Nanobody variants against Synechocystis cryptochrome DASH

The target is the photolyase/cryptochrome alpha/beta domain of cryptochrome DASH from Synechocystis sp. The site is a surface built from helices, strands and loops, where aromatic and aliphatic side chains lie among several glutamines.

Target sequence: PTVLVWFRNDLRLHDHEPLHRALKSGLAITAVYCYDPRQFAQTHQGFAKTGPWRSNFLQQSVQNLAESLQKVGNKLLVTTGLPEQVIPQIAKQINAKTIYYHREVTQEELDVERNLVKQLTILGIEAKGYWGSTL

The binder is a nanobody (VHH) of 119 residues, numbered sequentially along the chain and not by an antibody scheme.

Starting sequence: EVQLLESGGGEVQPGGSLRLSCAASGFTGSYDVSSWYRQAPGKQREWVSVIYDKGSTDYAESVKGRFTISRDNAKNTLYLQMSSLRAEDTAVYYCAKMRVRLGIANIYWGQGTLVTVKP

Computed backbone of the complex, before any changes:
Amino acid sequence: PTVLVWFRNDLRLHDHEPLHRALKSGLAITAVYCYDPRQFAQTHQGFAKTGPWRSNFLQQSVQNLAESLQKVGNKLLVTTGLPEQVIPQIAKQINAKTIYYHREVTQEELDVERNLVKQLTILGIEAKGYWGSTL
Amino acid sequence: EVQLLESGGGEVQPGGSLRLSCAASGFTGSYDVSSWYRQAPGKQREWVSVIYDKGSTDYAESVKGRFTISRDNAKNTLYLQMSSLRAEDTAVYYCAKMRVRLGIANIYWGQGTLVTVKP
């Protein structure tokens, strides 16, 4: 059995409640970040017409997280698609017992979480969302 | 170099249909997702639809049931079949293809094709 940690806007290891909770499970952890196409529509100025999108703060944060995980013997699976579709699919593929994630507050992010939880419930996979430490 | 070229735009009456195409050249590998976006005059670009490498699809709520994304891998071409068109669908439509390698998102954009739904 394994568990999945879904990194969203919380692209760091220290003071990361979902990761801390996943570590306490004692199960193998698959860490995932998902580039959401809906986000790219809103960041037109950050896209080159052709080629890699390298200079954006988001890209650097994802790379830094992947490096940090590698230093502790893990890896970050980086993918793309609508998270409420892709994350449950990955969780099913790896036979994950539980998905750990940071909860967000905007209506758009809450809609994503609701749809994700619906899919996980259909698959029999537990969803555990955690709030940040500051208001 | 990777190039994406949209075609199939034009003028159409409300309720009409159009099929957009996006031909890719300059790269023979696979993409993780292929997407359509649109930008109406005076508005920000918005996502319309995505097709995944394995063939599943997702749509913006505003176009569900009216638009169908598809592809022909042999022709390296992405399609958007649009039906029941409305005035609010008037926009420049862009295709994009994304491939993630080593944590880096590689995003390729087309030049756009104009769709005008006349009142």

All structures and effects on binding described here are a prediction model's estimates, not measurements.

In the starting design, the binder's CDR3 covers target Tyr35, Phe40, Val78 and Thr80 and hydrogen-bonds to target Gln59. CDR1 also meets Thr80, while CDR2 lies against target Gly81, Leu82, Gln85 and Val86. The binder's framework contributes Tyr37, Arg45 and Trp47, mainly along the target stretch from Pro37 to His44. Each step makes one or more substitutions in the incumbent, the best binder so far, and is judged against it.

The first step combines Val33Arg in CDR1 with Val100Ile and Gly103Val in CDR3. This variant is predicted to behave as a severely compromised binder, and the starting design stays. In the incumbent, Val33 rests on target Thr80, Val100 lies against target Tyr35, Val78 and Thr80, and the Gly103 backbone hydrogen-bonds to Tyr35. The variant cannot be placed reliably on the target, so its contacts offer no explanation. A long, charged arginine may fit poorly where a valine sat, but no single substitution can be blamed.

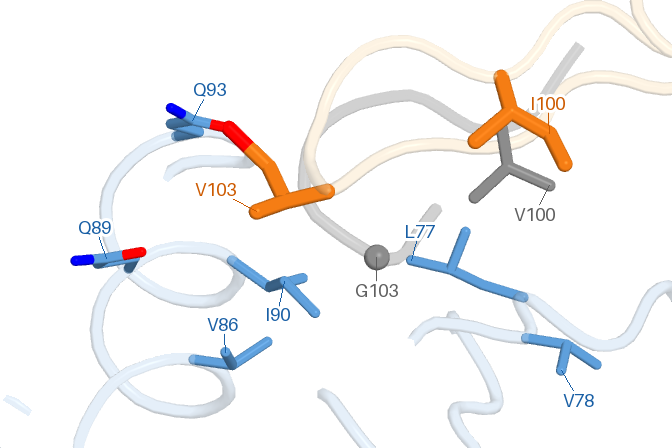
Gly103Val and Val100Ile near target Leu77, Val78, Val86 and Ile90, with the incumbent overlaid on the variant's pose, old side chains in gray, new ones in orange and target residues in blue. Only one of the repeated predictions is pictured each time, with dashes for its possible hydrogen bonds; a bond that most other predictions lack is treated as absent in the text.

The next step is Ala105Leu in CDR3. The variant's affinity is estimated to be higher than the incumbent's, and it takes over. Alanine touches target Tyr35 and hydrogen-bonds through its backbone to target Gln59. Leucine keeps both interactions and also reaches target Phe40. Covering both aromatic rings with one nonpolar side chain probably accounts for the gain, even though binder Met98 moves from target Thr80 to Pro37 and binder Gly103 loses its hydrogen bond.

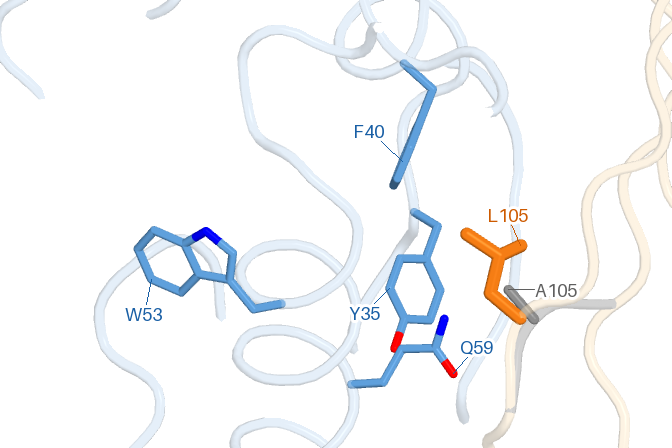
Ala105Leu with target Tyr35, Phe40, Trp53 and Gln59.

Tyr52Trp and Asp58Trp in CDR2 are then tried with Val100Asn in CDR3. The binder bearing them is predicted to perform like the incumbent, which is retained. Trp52 trades the tyrosine's hydrogen bond to the target Leu82 backbone for one to the Thr80 backbone, and leans on target Val86 and Gln89. Trp58 keeps target Leu82 and adds Gln85. Asn100 leaves target Thr79 and Thr80 but meets Tyr35 and bonds to the Val78 backbone. These exchanges may roughly cancel.

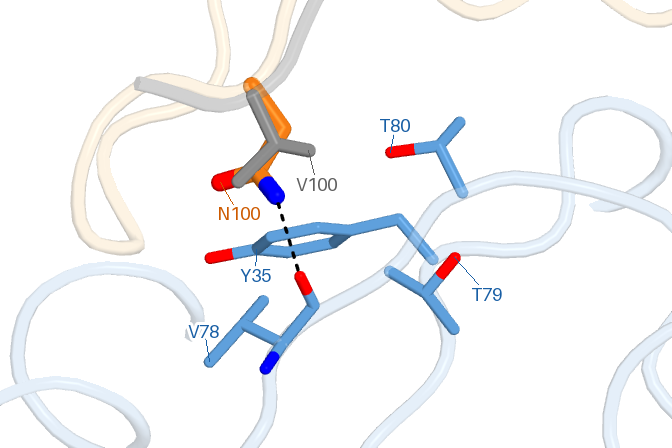
Val100Asn with target Tyr35, Val78, Thr79 and Thr80.

The binder with Ser35Phe, in CDR1, is a weaker predicted hit than the incumbent and is set aside. The serine only grazes target Pro37, whereas the phenylalanine presses against it, and the framework gains hydrogen bonds to target His44 and Gln45. The added contacts do not explain the decline, though a large ring may be hard to accommodate here.

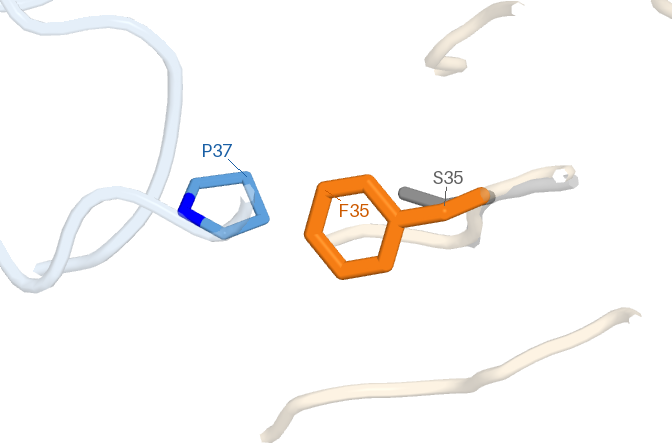
Ser35Phe with target Pro37.

Variant Tyr52Thr, in CDR2, behaves in the prediction as a binder equivalent to the incumbent, so tyrosine stays. Threonine touches target Leu82 but lacks the tyrosine's hydrogen bond to that residue's backbone and its contact with target Gly81. The binder shifts, bringing its Val33 onto target Pro37 and its Tyr37 onto target Phe40, which may compensate.

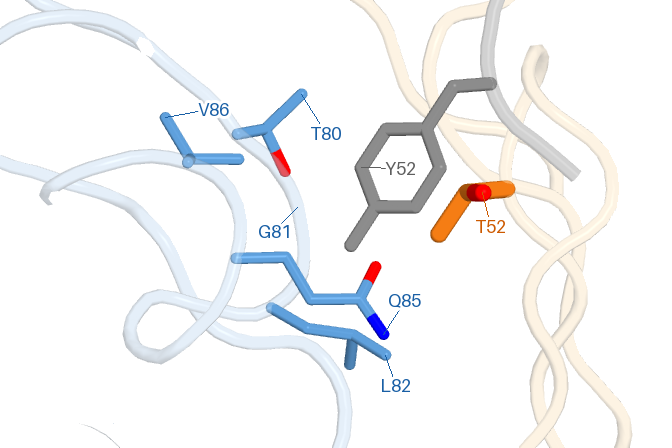
Tyr52Thr with target Thr80, Gly81, Leu82, Gln85 and Val86.

The following step is Leu105Gln in CDR3. Its affinity is estimated to be far lower than the incumbent's, and leucine is kept. Glutamine still lies against target Tyr35 and Phe40 and retains the backbone bond to target Gln59, so the contacts alone do not explain the drop. The likely cause is polarity: an amide tucked against these rings gives up water without gaining a hydrogen-bond partner.

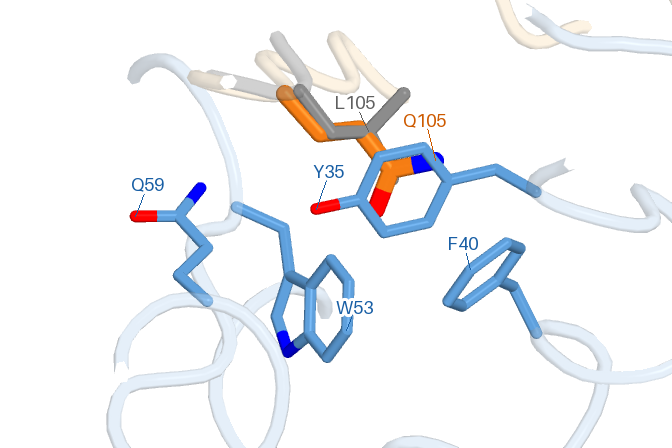
Leu105Gln with target Tyr35, Phe40, Trp53 and Gln59.

Val33Ile in CDR1 comes next, together with Met98Phe and Gly103Tyr in CDR3. The binder bearing all three is predicted to outperform the incumbent and replaces it. Ile33 keeps target Thr80 and extends to Pro37. Phe98 meets target Pro37 and Phe40, as methionine did. Where glycine only skimmed the surface, Tyr103 lies against target Ala66, Leu76 and Val78 and restores the backbone bond to target Tyr35. Nearby, binder Ile104 gains contact with target Arg54 and Gln59, and binder Ile107 forms a backbone bond with target Trp53. Greater burial of nonpolar surface plausibly helps, but the credit belongs to the set.

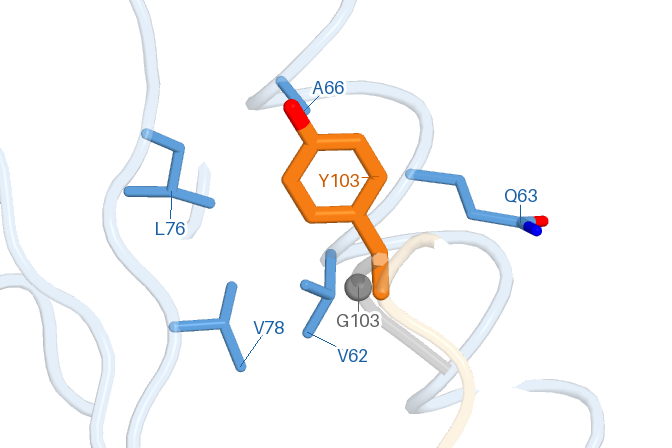
Gly103Tyr with target Val62, Gln63, Ala66, Leu76 and Val78.

With Asp58Asn in CDR2, the binder is modelled as a hit comparable to the incumbent, and the substitution is not adopted. Aspartate touches target Leu82 and Gln85, while the neutral amide keeps Leu82 and hydrogen-bonds to Gln85. That bond may do little more than replace one to water, and a few contacts elsewhere are lost.

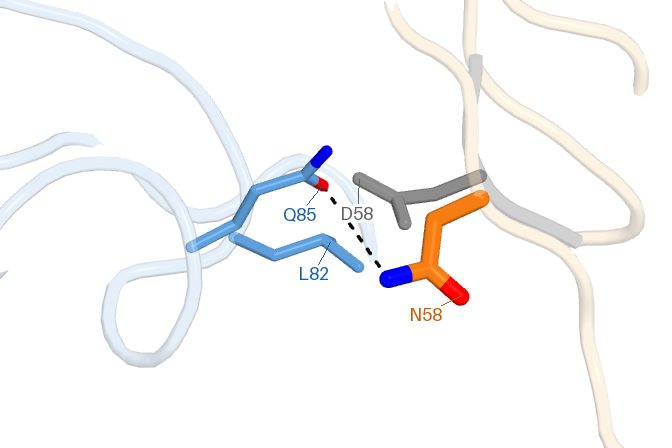
Asp58Asn with target Leu82 and Gln85.

Another step joins Tyr52Gln and Asp58Gly in CDR2 with Phe98Tyr in CDR3. The variant is expected to behave as an equivalent binder, leaving the incumbent in place. Gln52 preserves the bond to the target Leu82 backbone and adds one to Gln85, but gives up the ring's contacts with target Gly81 and Val86. Gly58 largely withdraws from target Leu82 and Gln85. Tyr98 stays against target Pro37 and Phe40 and adds a bond to the Pro37 backbone. New polar interactions appear to balance the lost packing.

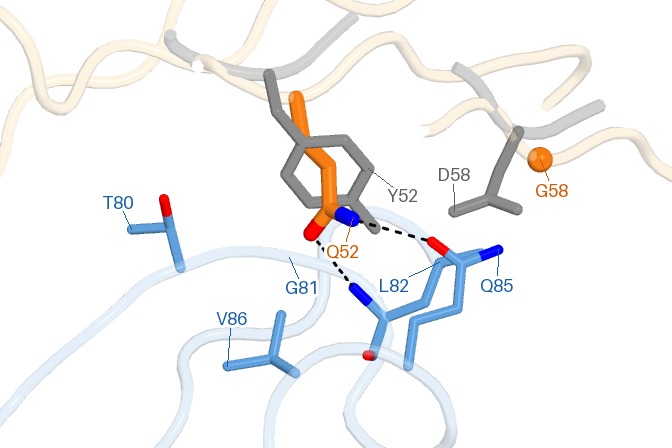
Tyr52Gln and Asp58Gly with target Thr80, Gly81, Leu82, Gln85 and Val86.

The Ile33Leu variant, altered in CDR1, has an estimated affinity close to the incumbent's, and isoleucine remains. Both isomers contact target Pro37 and Thr80. The pose shifts, with contacts gained and lost elsewhere, but this patch seems to accept either branching pattern.

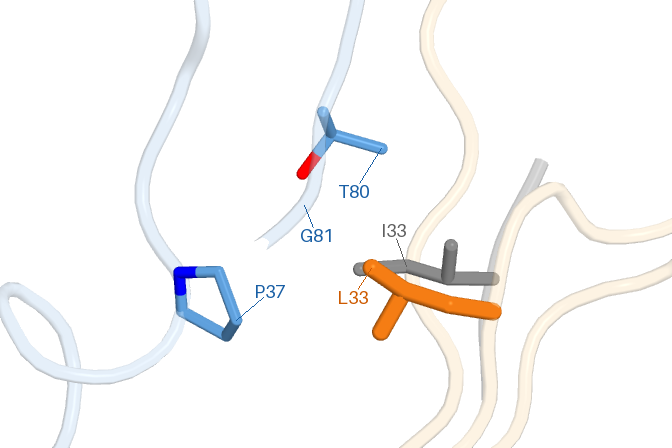
Ile33Leu with target Pro37, Thr80 and Gly81.

The binder bearing Leu105Phe in CDR3 is predicted to underperform the incumbent and is dropped. Phenylalanine covers target Tyr35 and Phe40, as leucine does, and also reaches Thr80, but the backbone bond to target Gln59 disappears. CDR1 loses some contact with target Pro37 and Thr80 as well. The rigid ring may displace the loop, which suggests that shape matters here along with hydrophobicity.

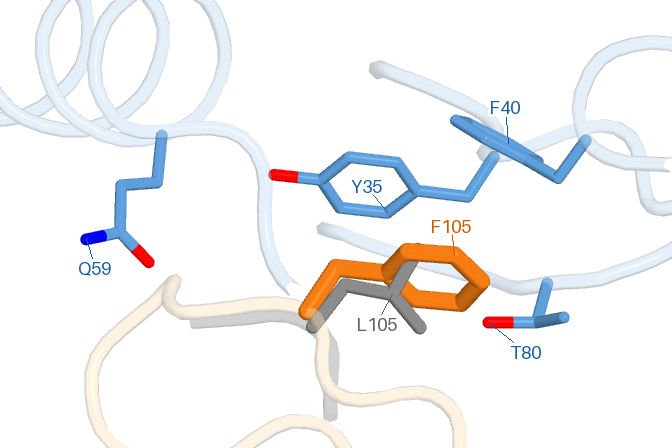
Leu105Phe with target Tyr35, Phe40, Gln59 and Thr80.

Asp58Gly is then made alone in CDR2. This binder is a slightly stronger predicted hit and becomes the incumbent. Glycine gives up most of the aspartate's contact with target Leu82 and Gln85, but its neighbours fill in: binder Val50 meets Leu82, while binder Tyr52 and the Thr57 backbone hydrogen-bond to Gln85. Removing the side chain may let CDR2 settle a little differently against the target.

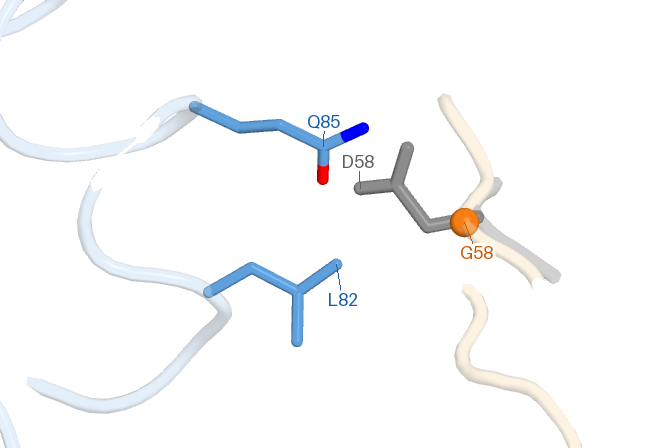
Asp58Gly with target Leu82 and Gln85.

Gly58Tyr in CDR2 is next combined with Asn106Phe and Ile107Phe in CDR3. The variant is predicted to behave as a compromised binder, and none of the three is kept. Tyr58 contacts target Leu82 and bonds to Gln85, while the bonds to Gln85 from binder Tyr52 and Thr57 are lost. Phe106 extends beyond target Pro52 to Thr50 and Gly51, and Phe107 adds target Thr43 and Phe47 to the isoleucine's Phe40 and Trp53. Binder Val100 loses target Tyr35. The added bulk may disturb the existing fit, although the responsible ring cannot be identified.

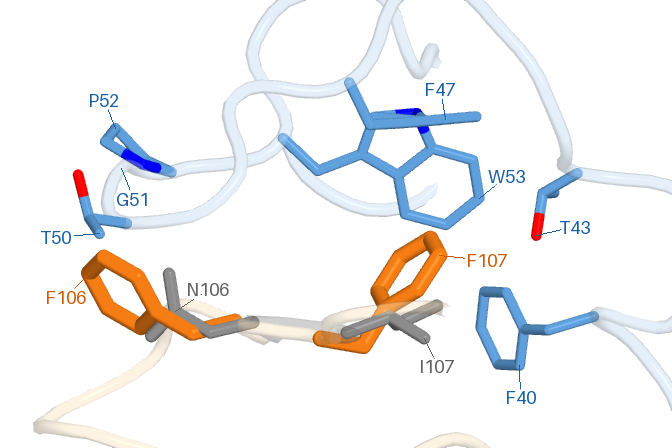
Ile107Phe and Asn106Phe with target Phe40, Thr43, Phe47, Thr50, Gly51, Pro52 and Trp53.

The Phe98Val variant, changed in CDR3, has an affinity estimated to be close to the incumbent's, so phenylalanine stays. Valine keeps target Phe40 but no longer reaches Pro37. Binder Leu105 gains contact with target Gln59, and the binder Ile107 backbone bonds to target Thr50, perhaps offsetting the loss. An aromatic ring seems dispensable at this position.

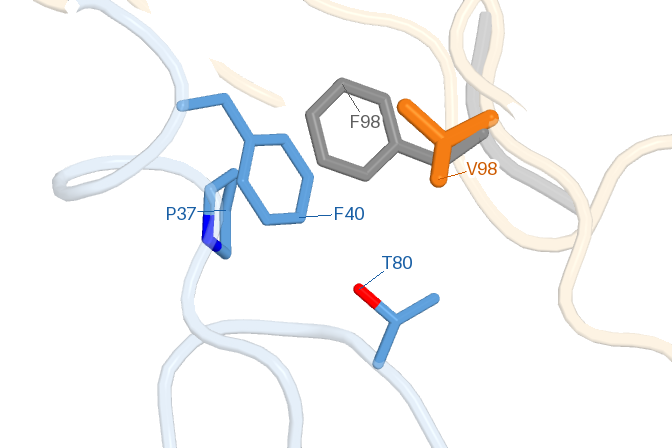
Phe98Val with target Pro37, Phe40 and Thr80.

The best design of the series carries Val33Ile, Asp58Gly, Met98Phe, Gly103Tyr and Ala105Leu. It is predicted to bind far better than the starting design, and its interface is modelled with confidence.

Final sequence: EVQLLESGGGEVQPGGSLRLSCAASGFTGSYDISSWYRQAPGKQREWVSVIYDKGSTGYAESVKGRFTISRDNAKNTLYLQMSSLRAEDTAVYYCAKFRVRLYILNIYWGQGTLVTVKP

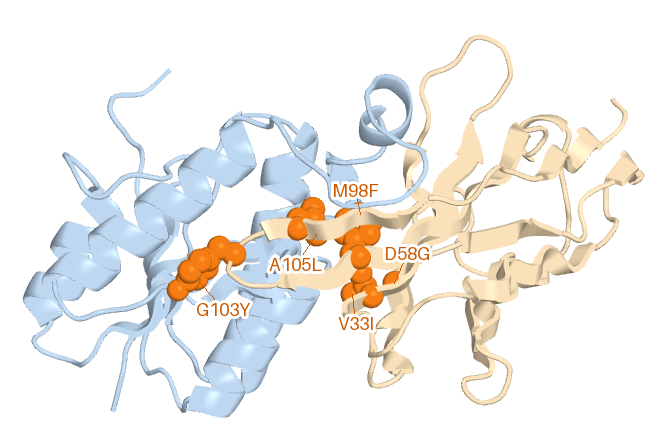
The whole final complex, with the target in pale blue, the binder in pale orange and the side chains that differ from the start as orange spheres.

For this target, the predictions favor a largely nonpolar CDR3 spread over target Tyr35, Phe40 and Val78. The clearest preference is at binder position 105, where leucine spans both rings and keeps its backbone bond to target Gln59. Alanine and phenylalanine do less well there, and glutamine much less well. Binder Ile33, Phe98 and Tyr103 are favored as a group, the first two at target Pro37 and the last at target Ala66 and Val78, although leucine at 33 or valine at 98 serves about equally. Binder Val100 and Ile107 extend the nonpolar cover, supported by framework Tyr37, Arg45, Trp47 and Trp109, which are not varied in this series.

CDR2 is more permissive in the predictions. Position 52 tolerates several side chains near target Leu82, and glycine has a slight edge at 58, where it accompanies hydrogen bonds from neighbouring residues to target Gln85. The changes to avoid are a polar side chain at 105, phenylalanine at binder position 35, the combination of Arg33, Ile100 and Val103, and aromatic rings at 58, 106 and 107 together. Added contact alone does not reliably improve predicted binding, and the predictions favor side chains that fit while leaving the surrounding hydrogen bonds largely intact.